Reshaping a minibinder against GMP synthase subunit A

The target is the glutamine-hydrolyzing subunit A of GMP synthase, and the binder is a 65-residue miniprotein.

Target sequence: MKVYVIDNGGQWTHREWRVLKYLKVDTKILPNTTPFEEIGDVDALVLSGGSPSIASEAGRMGNNGLYLDKAPYPILGICAGMQFLCTHFGGTMGPAARPEFGKATLHVDSDGDIFNGLPREFTVWQSHNDEVKTLSEDFEVLAHTDSCRIEAVKHRKRPIYGLQFHPEVENTDHGYDIFSNFLKVVEQWNK

Starting design: QEFVYIDDFEDEEDYDRFFDEFKEALFKKYGKDGSDYDFFIAFLNSEDFDEDLYEFFEEYKEERQ

Modelled complex:
Amino acid sequence: MKVYVIDNGGQWTHREWRVLKYLKVDTKILPNTTPFEEIGDVDALVLSGGSPSIASEAGRMGNNGLYLDKAPYPILGICAGMQFLCTHFGGTMGPAARPEFGKATLHVDSDGDIFNGLPREFTVWQSHNDEVKTLSEDFEVLAHTDSCRIEAVKHRKRPIYGLQFHPEVENTDHGYDIFSNFLKVVEQWNK
Amino acid sequence: QEFVYIDDFEDEEDYDRFFDEFKEALFKKYGKDGSDYDFFIAFLNSEDFDEDLYEFFEEYKEERQ
Repeated sequence: MKVYVIDNGGQWTHREWRVLKYLKVDTKILPNTTPFEEIGDVDALVLSGGSPSIASEAGRMGNNGLYLDKAPYPILGICAGMQFLCTHFGGTMGPAARPEFGKATLHVDSDGDIFNGLPREFTVWQSHNDEVKTLSEDFEVLAHTDSCRIEAVKHRKRPIYGLQFHPEVENTDHGYDIFSNFLKVVEQWNK
Repeated sequence: QEFVYIDDFEDEEDYDRFFDEFKEALFKKYGKDGSDYDFFIAFLNSEDFDEDLYEFFEEYKEERQ
């Protein structure tokens, strides 16, 4: 299985790569300026977090829009990667009413897929000043925190997932399980 | 292996400053004219990343005591 990480300038892009390596995935990190045709035959992409505010700096997300439009395989967006994919498909974002940094309790609203077999509540690590405000009808909300209503999303027709929190850092409970569940989605999609 | 943990920092701005200083130190020590980002991408793909980050973190802490 081959799953590449797209670097959007995130603090923990290497940790996403590390988790995939631990899960024995063939993985590498690519610049977000990589032409889609140069990515090659992969089974999925992970879109990393980034420092840029998507509301004002979306151009710094490079070719992420092309990946979302053209990829025939699953995509997981993390933090800024989630915010970008949500707005790319017609959602809106802006400054968080309550920015989150540190531990928060995630409440799983829709279990299964990436949350399969996980508790309905667990600790996640947050680092965001912006949040998704609205979603297109093509997306459903999977989880929330007390401070942020849209913490995980899924496209209703395509295997596109977004997480506002950071599953790749050790401060998130079940982070490896979330990645493992995403890899099961990837396997099922490519059958 | 020793790791830098996010709990070692006061807040996001403290971690961001640390990480930016780490990147600048890497570029000063190993960087080439013209393509610091290509070097950084290659380094992100390296097993050495966590060890070098941790060694820099130990120096960072000592300078701030």

The binder sits against the target with an N-terminal loop and three helices. Its loop residues Tyr5, Ile6 and Asp7 meet the target's Trp12, Phe101, Trp125, Glu170 and Asn171. Helix 1 lies along the target's Gln11, Trp12, Phe101 and Ser127, while helix 2 follows its Lys28, Ile29 and Pro31. Helix 3 faces the target's His14, Arg15 and Arg18.

All structures and outcomes here are model predictions, untested by experiment. Each design is built from, and compared with, the best so far, called the incumbent. Changes always refer to the binder.

1. Y5F, I6A and F49I together are predicted to diminish binding sharply. No reliable pose emerges, so only the old contacts can guide us. Binder Ile6 touches the target's Trp12, Phe101, Trp125 and Asn171, a patch alanine may be too short to cover. Binder Tyr5 also gives up its hydroxyl near target Glu170, and Phe49 its ring beside target His14. The starting design remains the incumbent.

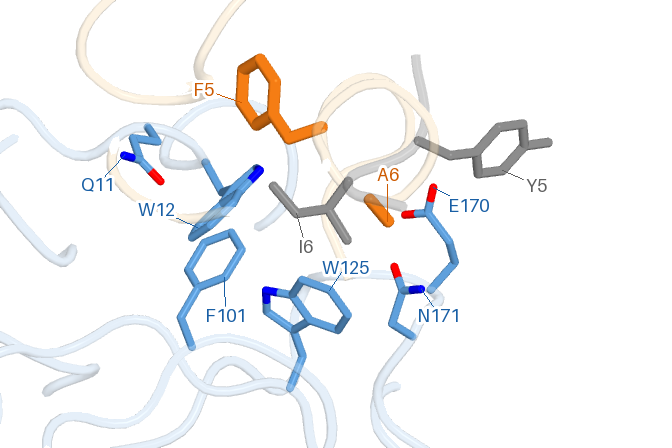
I6A and Y5F overlaid on the earlier pose near target Trp12, Trp125 and Glu170, with old side chains gray, new ones orange and target residues blue. These views use one predicted model apiece and draw its polar contacts as dashes; the text follows the consensus of the predictions, so the two can differ.

2. With F3R and E10L, predicted affinity decreases steeply and the binder's placement becomes uncertain. These loop positions only graze the target's Arg15 and Phe101, respectively. Setting one arginine beside another could cause repulsion, but such light contacts explain little. Neither change is kept.

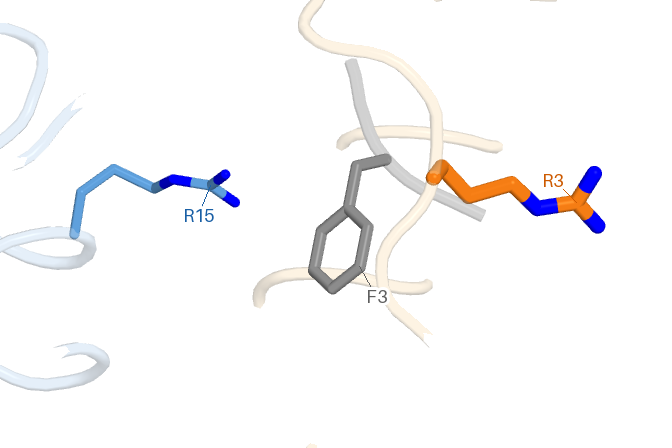
F3R overlaid on the earlier pose beside target Arg15.

3. The combination F3W, D16R and E47L ranks far worse, with no dependable pose. Binder Asp16 hydrogen-bonds to target Gln11, and a long, positive arginine is unlikely to reproduce that geometry. The other changes enlarge a ring near target Arg15 and remove an acid paired with target Arg18. Their separate costs are unknown, and the incumbent stands.

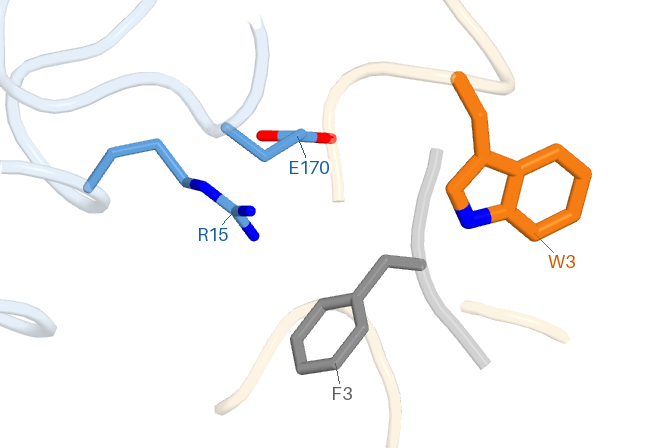
F3W overlaid on the earlier pose near target Arg15 and Glu170.

4. E12Q, Y15L and N45Q are predicted to boost binding greatly. In helix 1, the neutral Gln12 keeps the hydrogen bond to target Ser127, and Leu15 nestles against target Gln11 and Phe101, where tyrosine met Gln11 and Trp12. In helix 2, Gln45 still bonds to the backbone of target Ile29, and its extra methylene appears to bring target Trp17 within reach. The salt bridge from binder Glu47 to target Arg18 disappears, so it seems dispensable. All three changes enter the new incumbent, with the credit shared.

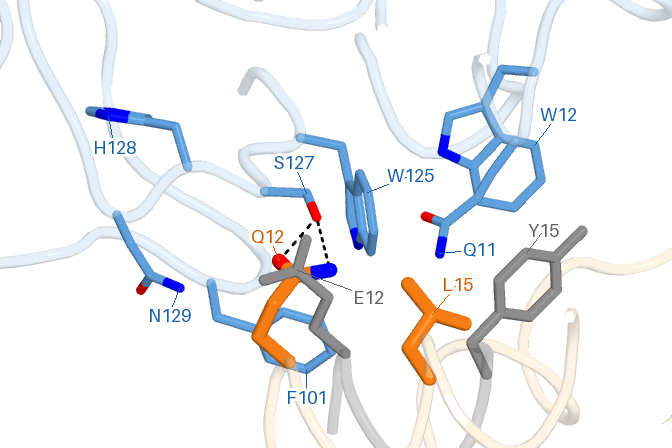
E12Q and Y15L among target Gln11, Trp12, Phe101 and Ser127.

5. F49Q with D50Q is expected to hurt binding badly. At the start of helix 3, binder Gln49 stays against target His14 and adds a hydrogen bond to it. Binder Gln50 hydrogen-bonds to target Arg18, but lacks the aspartate's salt bridges to Arg15 and Arg18 and its bond to His14. Neutral amides seem poor substitutes for a ring and an acid on this basic surface. Design 4 stays the incumbent.

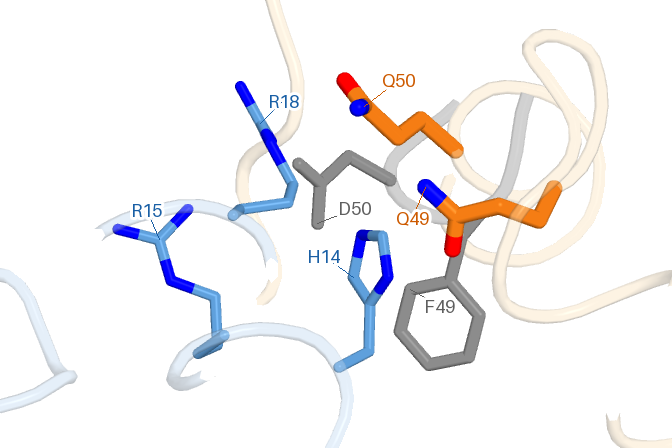
D50Q and F49Q facing target His14, Arg15 and Arg18.

6. F19R, I41T and Q45F are predicted to impair binding severely, and the model finds no convincing placement. Binder Phe19 rests on target Gln11 and Trp12, and Ile41 on target Asp7 and Ile29, so both nonpolar contacts would turn more polar. Phenylalanine at 45 also cannot supply the side-chain hydrogen bond to the Ile29 backbone. Any of these could matter, and all are dropped.

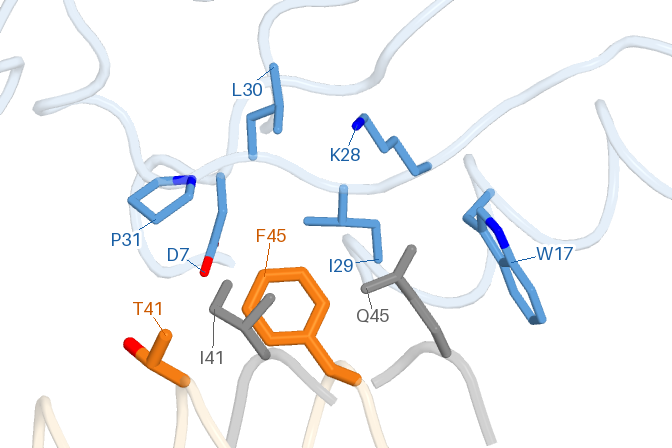
Q45F and I41T near target Asp7, Trp17, Lys28, Ile29 and Pro31.

7. Given I6P and I41L, predicted affinity increases. In the incumbent, binder Ile6 touches only target Trp12, whereas Pro6 reaches Trp12, Trp125 and Val169. Proline's compact ring suits aromatic faces and may also steady the loop. Binder Leu41 keeps target Ile29 and trades the charged Asp7 for the nonpolar Pro31, a plausible improvement for leucine. Binder Gln12 adds a hydrogen bond to target Gln11. This design becomes the incumbent.

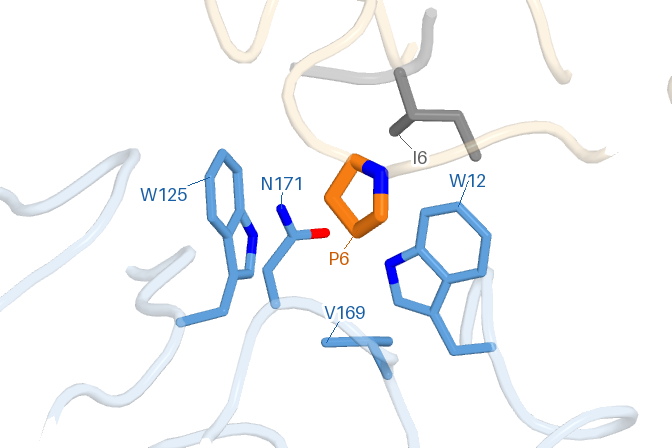
I6P beside target Trp12, Trp125, Val169 and Asn171.

8. A design carrying F3M, F19Y and Y37S ranks worse. Binder Tyr37 hydrogen-bonds to target Asp7 and leans on Pro31, while serine makes no lasting contact, presumably because its hydroxyl falls short. Binder Met3 only brushes target Arg15 and Glu170, and Tyr19 keeps target Gln11 but leaves Trp12. The vacancy at 37 is a likely cost, though it is not isolated. The incumbent is unchanged.

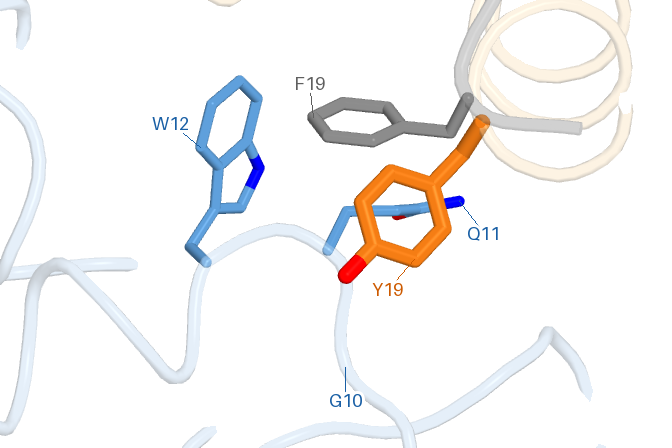
F19Y next to target Gly10, Gln11 and Trp12.

9. D7M and D50E are expected to hurt binding. Binder Met7 spreads over target Trp12, Trp125, Val169 and Asn171 but forfeits the aspartate's hydrogen bond to Asn171. Nearby, binder residues 3 to 5 lose contacts with target Arg15 and Glu170, so the added nonpolar bulk may displace the loop. Binder Glu50 retains target His14 and Arg18 but loses the bridge to Arg15. The pair is set aside.

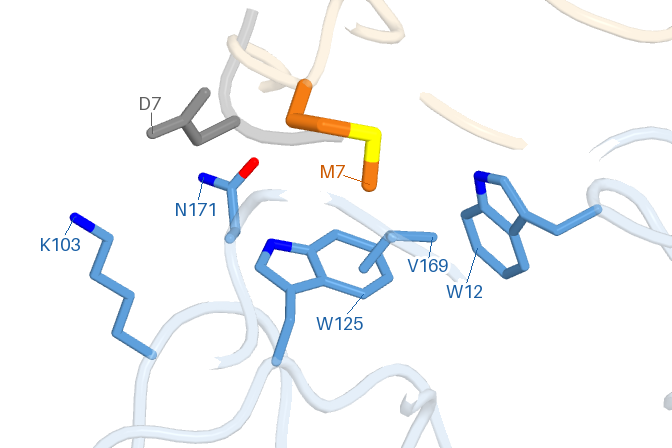
D7M among target Trp12, Lys103, Trp125, Val169 and Asn171.

10. Pairing F9M with Q12L is predicted to diminish binding markedly. Binder Gln12 hydrogen-bonds to target Gln11 and Ser127 and lies against Phe101; leucine cannot form those bonds and holds no stable contact. Binder Met9 merely skims target Trp125, and the loop again lets go of target Arg15 and Glu170. Position 12 appears to need a polar tip. Design 7 remains the incumbent.

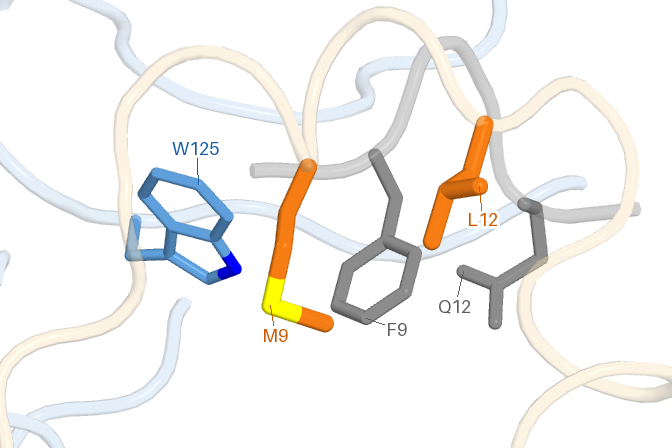
Q12L and F9M near target Trp125, with the old binder overlaid on the new pose.

11. After L15N and E47R, predicted affinity decreases drastically and no pose can be trusted. In the incumbent, binder Leu15 fits against target Gln11, Trp12 and Phe101, a largely aromatic site that probably suits a small amide poorly. Binder Glu47 has only a faint contact with target Trp17, but reversing its charge near the target's arginines could also be costly. Both changes are discarded.

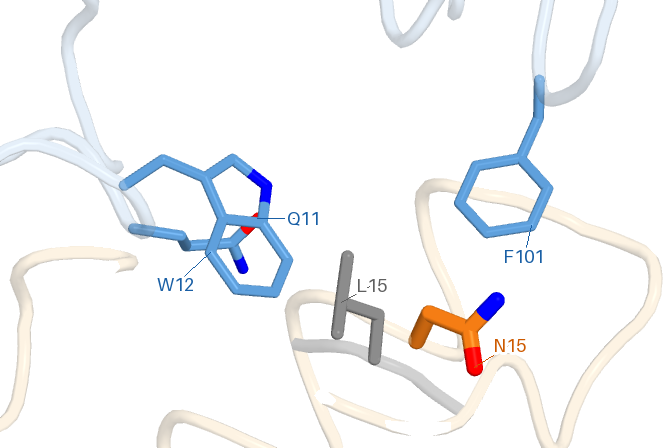
L15N overlaid on the earlier pose beside target Gln11, Trp12 and Phe101.

12. D11E with F49L ranks much worse, leaving the binding mode unresolved. Binder Asp11 scarcely meets target Phe101, and glutamate preserves its charge. Leucine keeps binder position 49 hydrophobic but removes the flat ring against target His14, which suggests that shape matters there as well as greasiness. An effect of position 11 on the loop cannot be excluded. The incumbent holds.

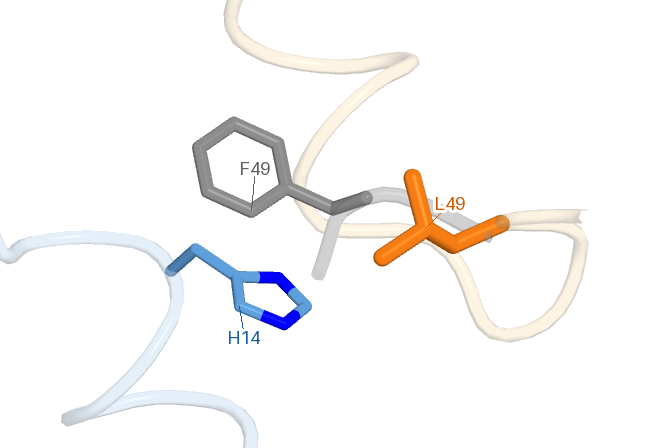
F49L overlaid on the earlier pose next to target His14.

13. F9L and F19E are predicted to impair binding substantially. Binder Leu9 stays at the fringe of target Phe101, as phenylalanine did. Binder Glu19 still touches target Gln11 but not Trp12, and an acid may cover this surface less well than a ring. The binder's loop also loses contacts with target Arg15, Val169 and Glu170, which these local differences do not readily explain. Neither change is adopted.

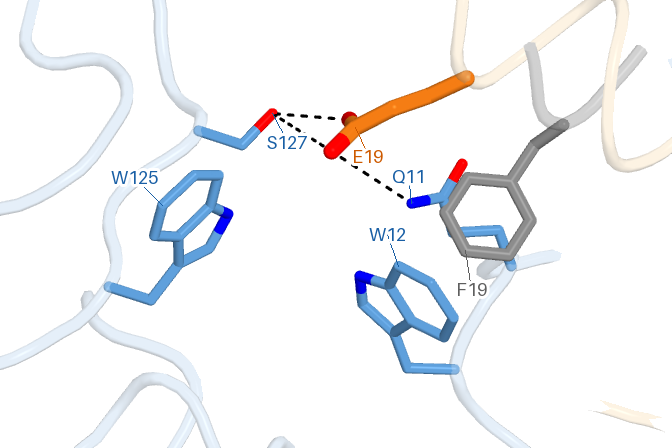
F19E with target Gln11, Trp12, Trp125 and Ser127, the old binder overlaid on the new pose.

14. F19Y together with D50E is expected to help binding. Binder Tyr19 keeps a ring against target Gln11, while Glu50 lies along target His14 and bridges to Arg15 only. Both have fewer partners than before, so local contacts do not explain the gain. Farther away, binder Asp7 acquires a salt bridge to target Lys103 and a hydrogen bond to Trp125. These two changes appeared separately in designs 8 and 9, hinting that their companions caused those setbacks, although they might work only as a pair. This is the new incumbent.

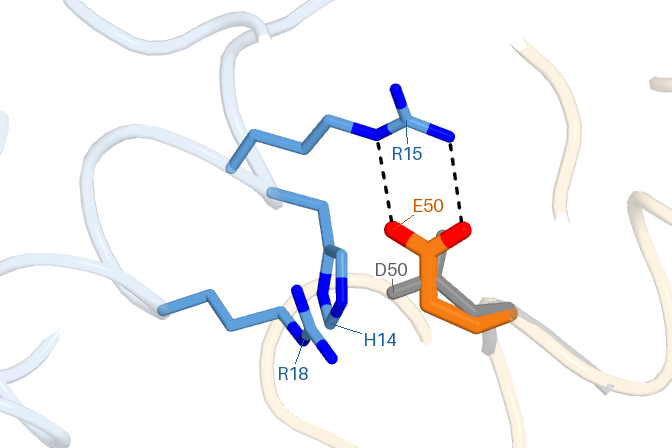
D50E facing target His14, Arg15 and Arg18.

15. P6I, Q12E and Q45N restore three starting residues and are predicted to diminish binding. Binder Ile6 exchanges target Val169 for Phe101, and neighboring Asp7 loses its bridge to target Lys103. Binder Glu12 hydrogen-bonds to target Asn129 instead of Ser127. The shorter Asn45 keeps its bond to the backbone of target Ile29 but misses Trp17 and Lys28. This supports the incumbent's three residues as a group, and they stay.

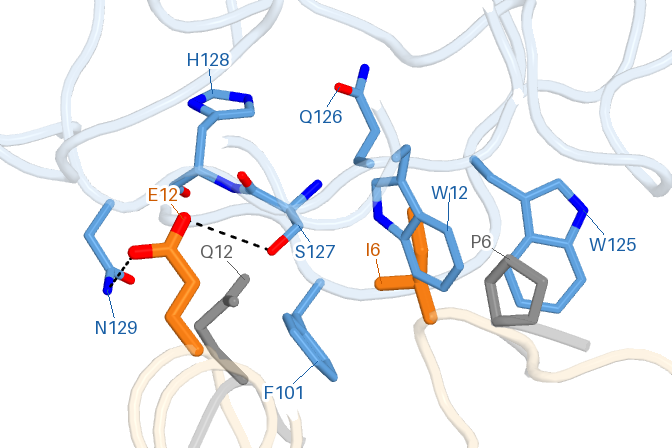
P6I and Q12E among target Trp12, Phe101, Trp125, Ser127, His128 and Asn129.

16. With L15E and F49Y, the design ranks far worse and has no credible pose. Glutamate would put a charge where binder Leu15 meets target Trp12 and Phe101, probably at a high cost in lost hydration. Tyrosine preserves the ring beside target His14 but adds a hydroxyl, whose effect cannot be separated here. The incumbent is retained.

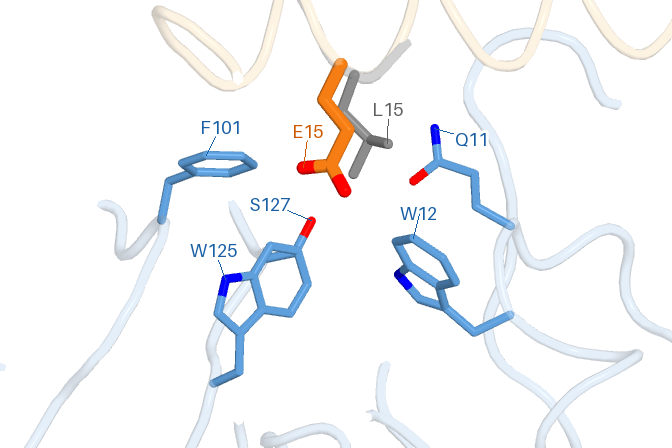
L15E overlaid on the earlier pose near target Gln11, Trp12 and Phe101.

17. F9L and S46N are expected to hurt binding heavily, and the complex is not reliably placed. Both are loop positions at the margin, with binder Phe9 grazing target Phe101 and Ser46 grazing target His14 and Trp17. These contacts do not account for the result. Every design replacing Phe9 fares poorly, so it may support the binder's own shape. Neither change is carried forward.

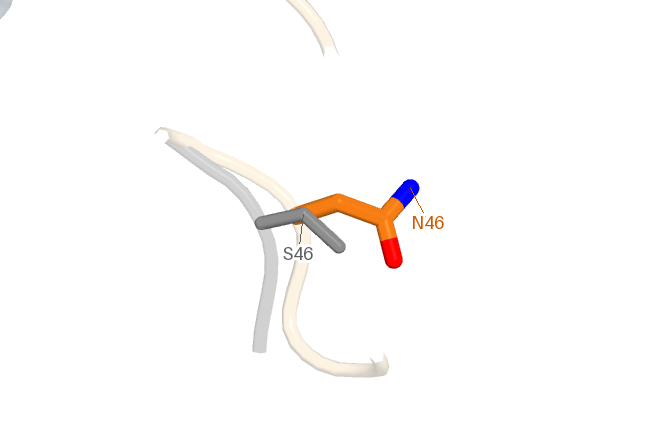
S46N, with no target residue close enough to be drawn.

The best overall is design 14, which carries I6P, E12Q, Y15L, F19Y, I41L, N45Q and D50E. It ranks far better than the start, and its interface is predicted with confidence.

Final design: QEFVYPDDFEDQEDLDRFYDEFKEALFKKYGKDGSDYDFFLAFLQSEDFEEDLYEFFEEYKEERQ

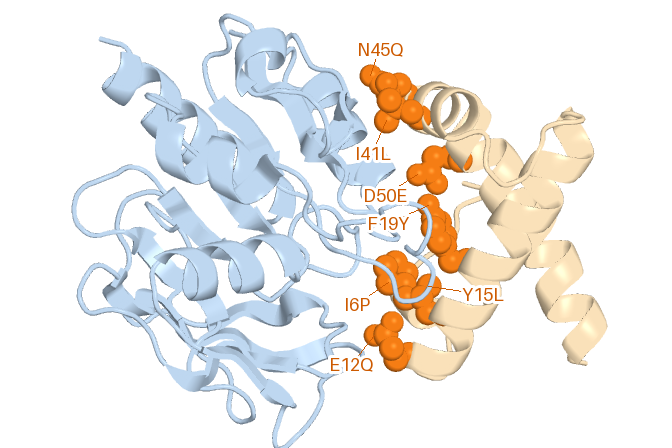
The whole final complex, with the target pale blue, the binder pale orange and side chains that differ from the start as orange spheres.

What does this target want? Around its Trp12, Phe101 and Trp125, the predictions favor compact nonpolar side chains, namely binder Pro6 and Leu15. Polar partners border that patch: binder Asp7 for target Lys103, Trp125 and Asn171, binder Gln12 for target Ser127, and binder Asp16 beside an aromatic residue at 19 for target Gln11.

Along helix 2, the predictions favor Tyr37 reaching target Asp7, Leu41 covering target Ile29 and Pro31, and Gln45 spanning from target Trp17 to the Ile29 backbone. In helix 3, they favor Phe49 against target His14 and an acid at 50 for the neighboring arginines.

They disfavor polar residues at binder position 15, charges at 19, a short side chain at 37, nonpolar replacements at 7 or 12, and any tested substitute for Phe3, Phe9 or Phe49. Because changes always come in groups, these preferences are inferences, and they show that even a lightly touching residue deserves caution.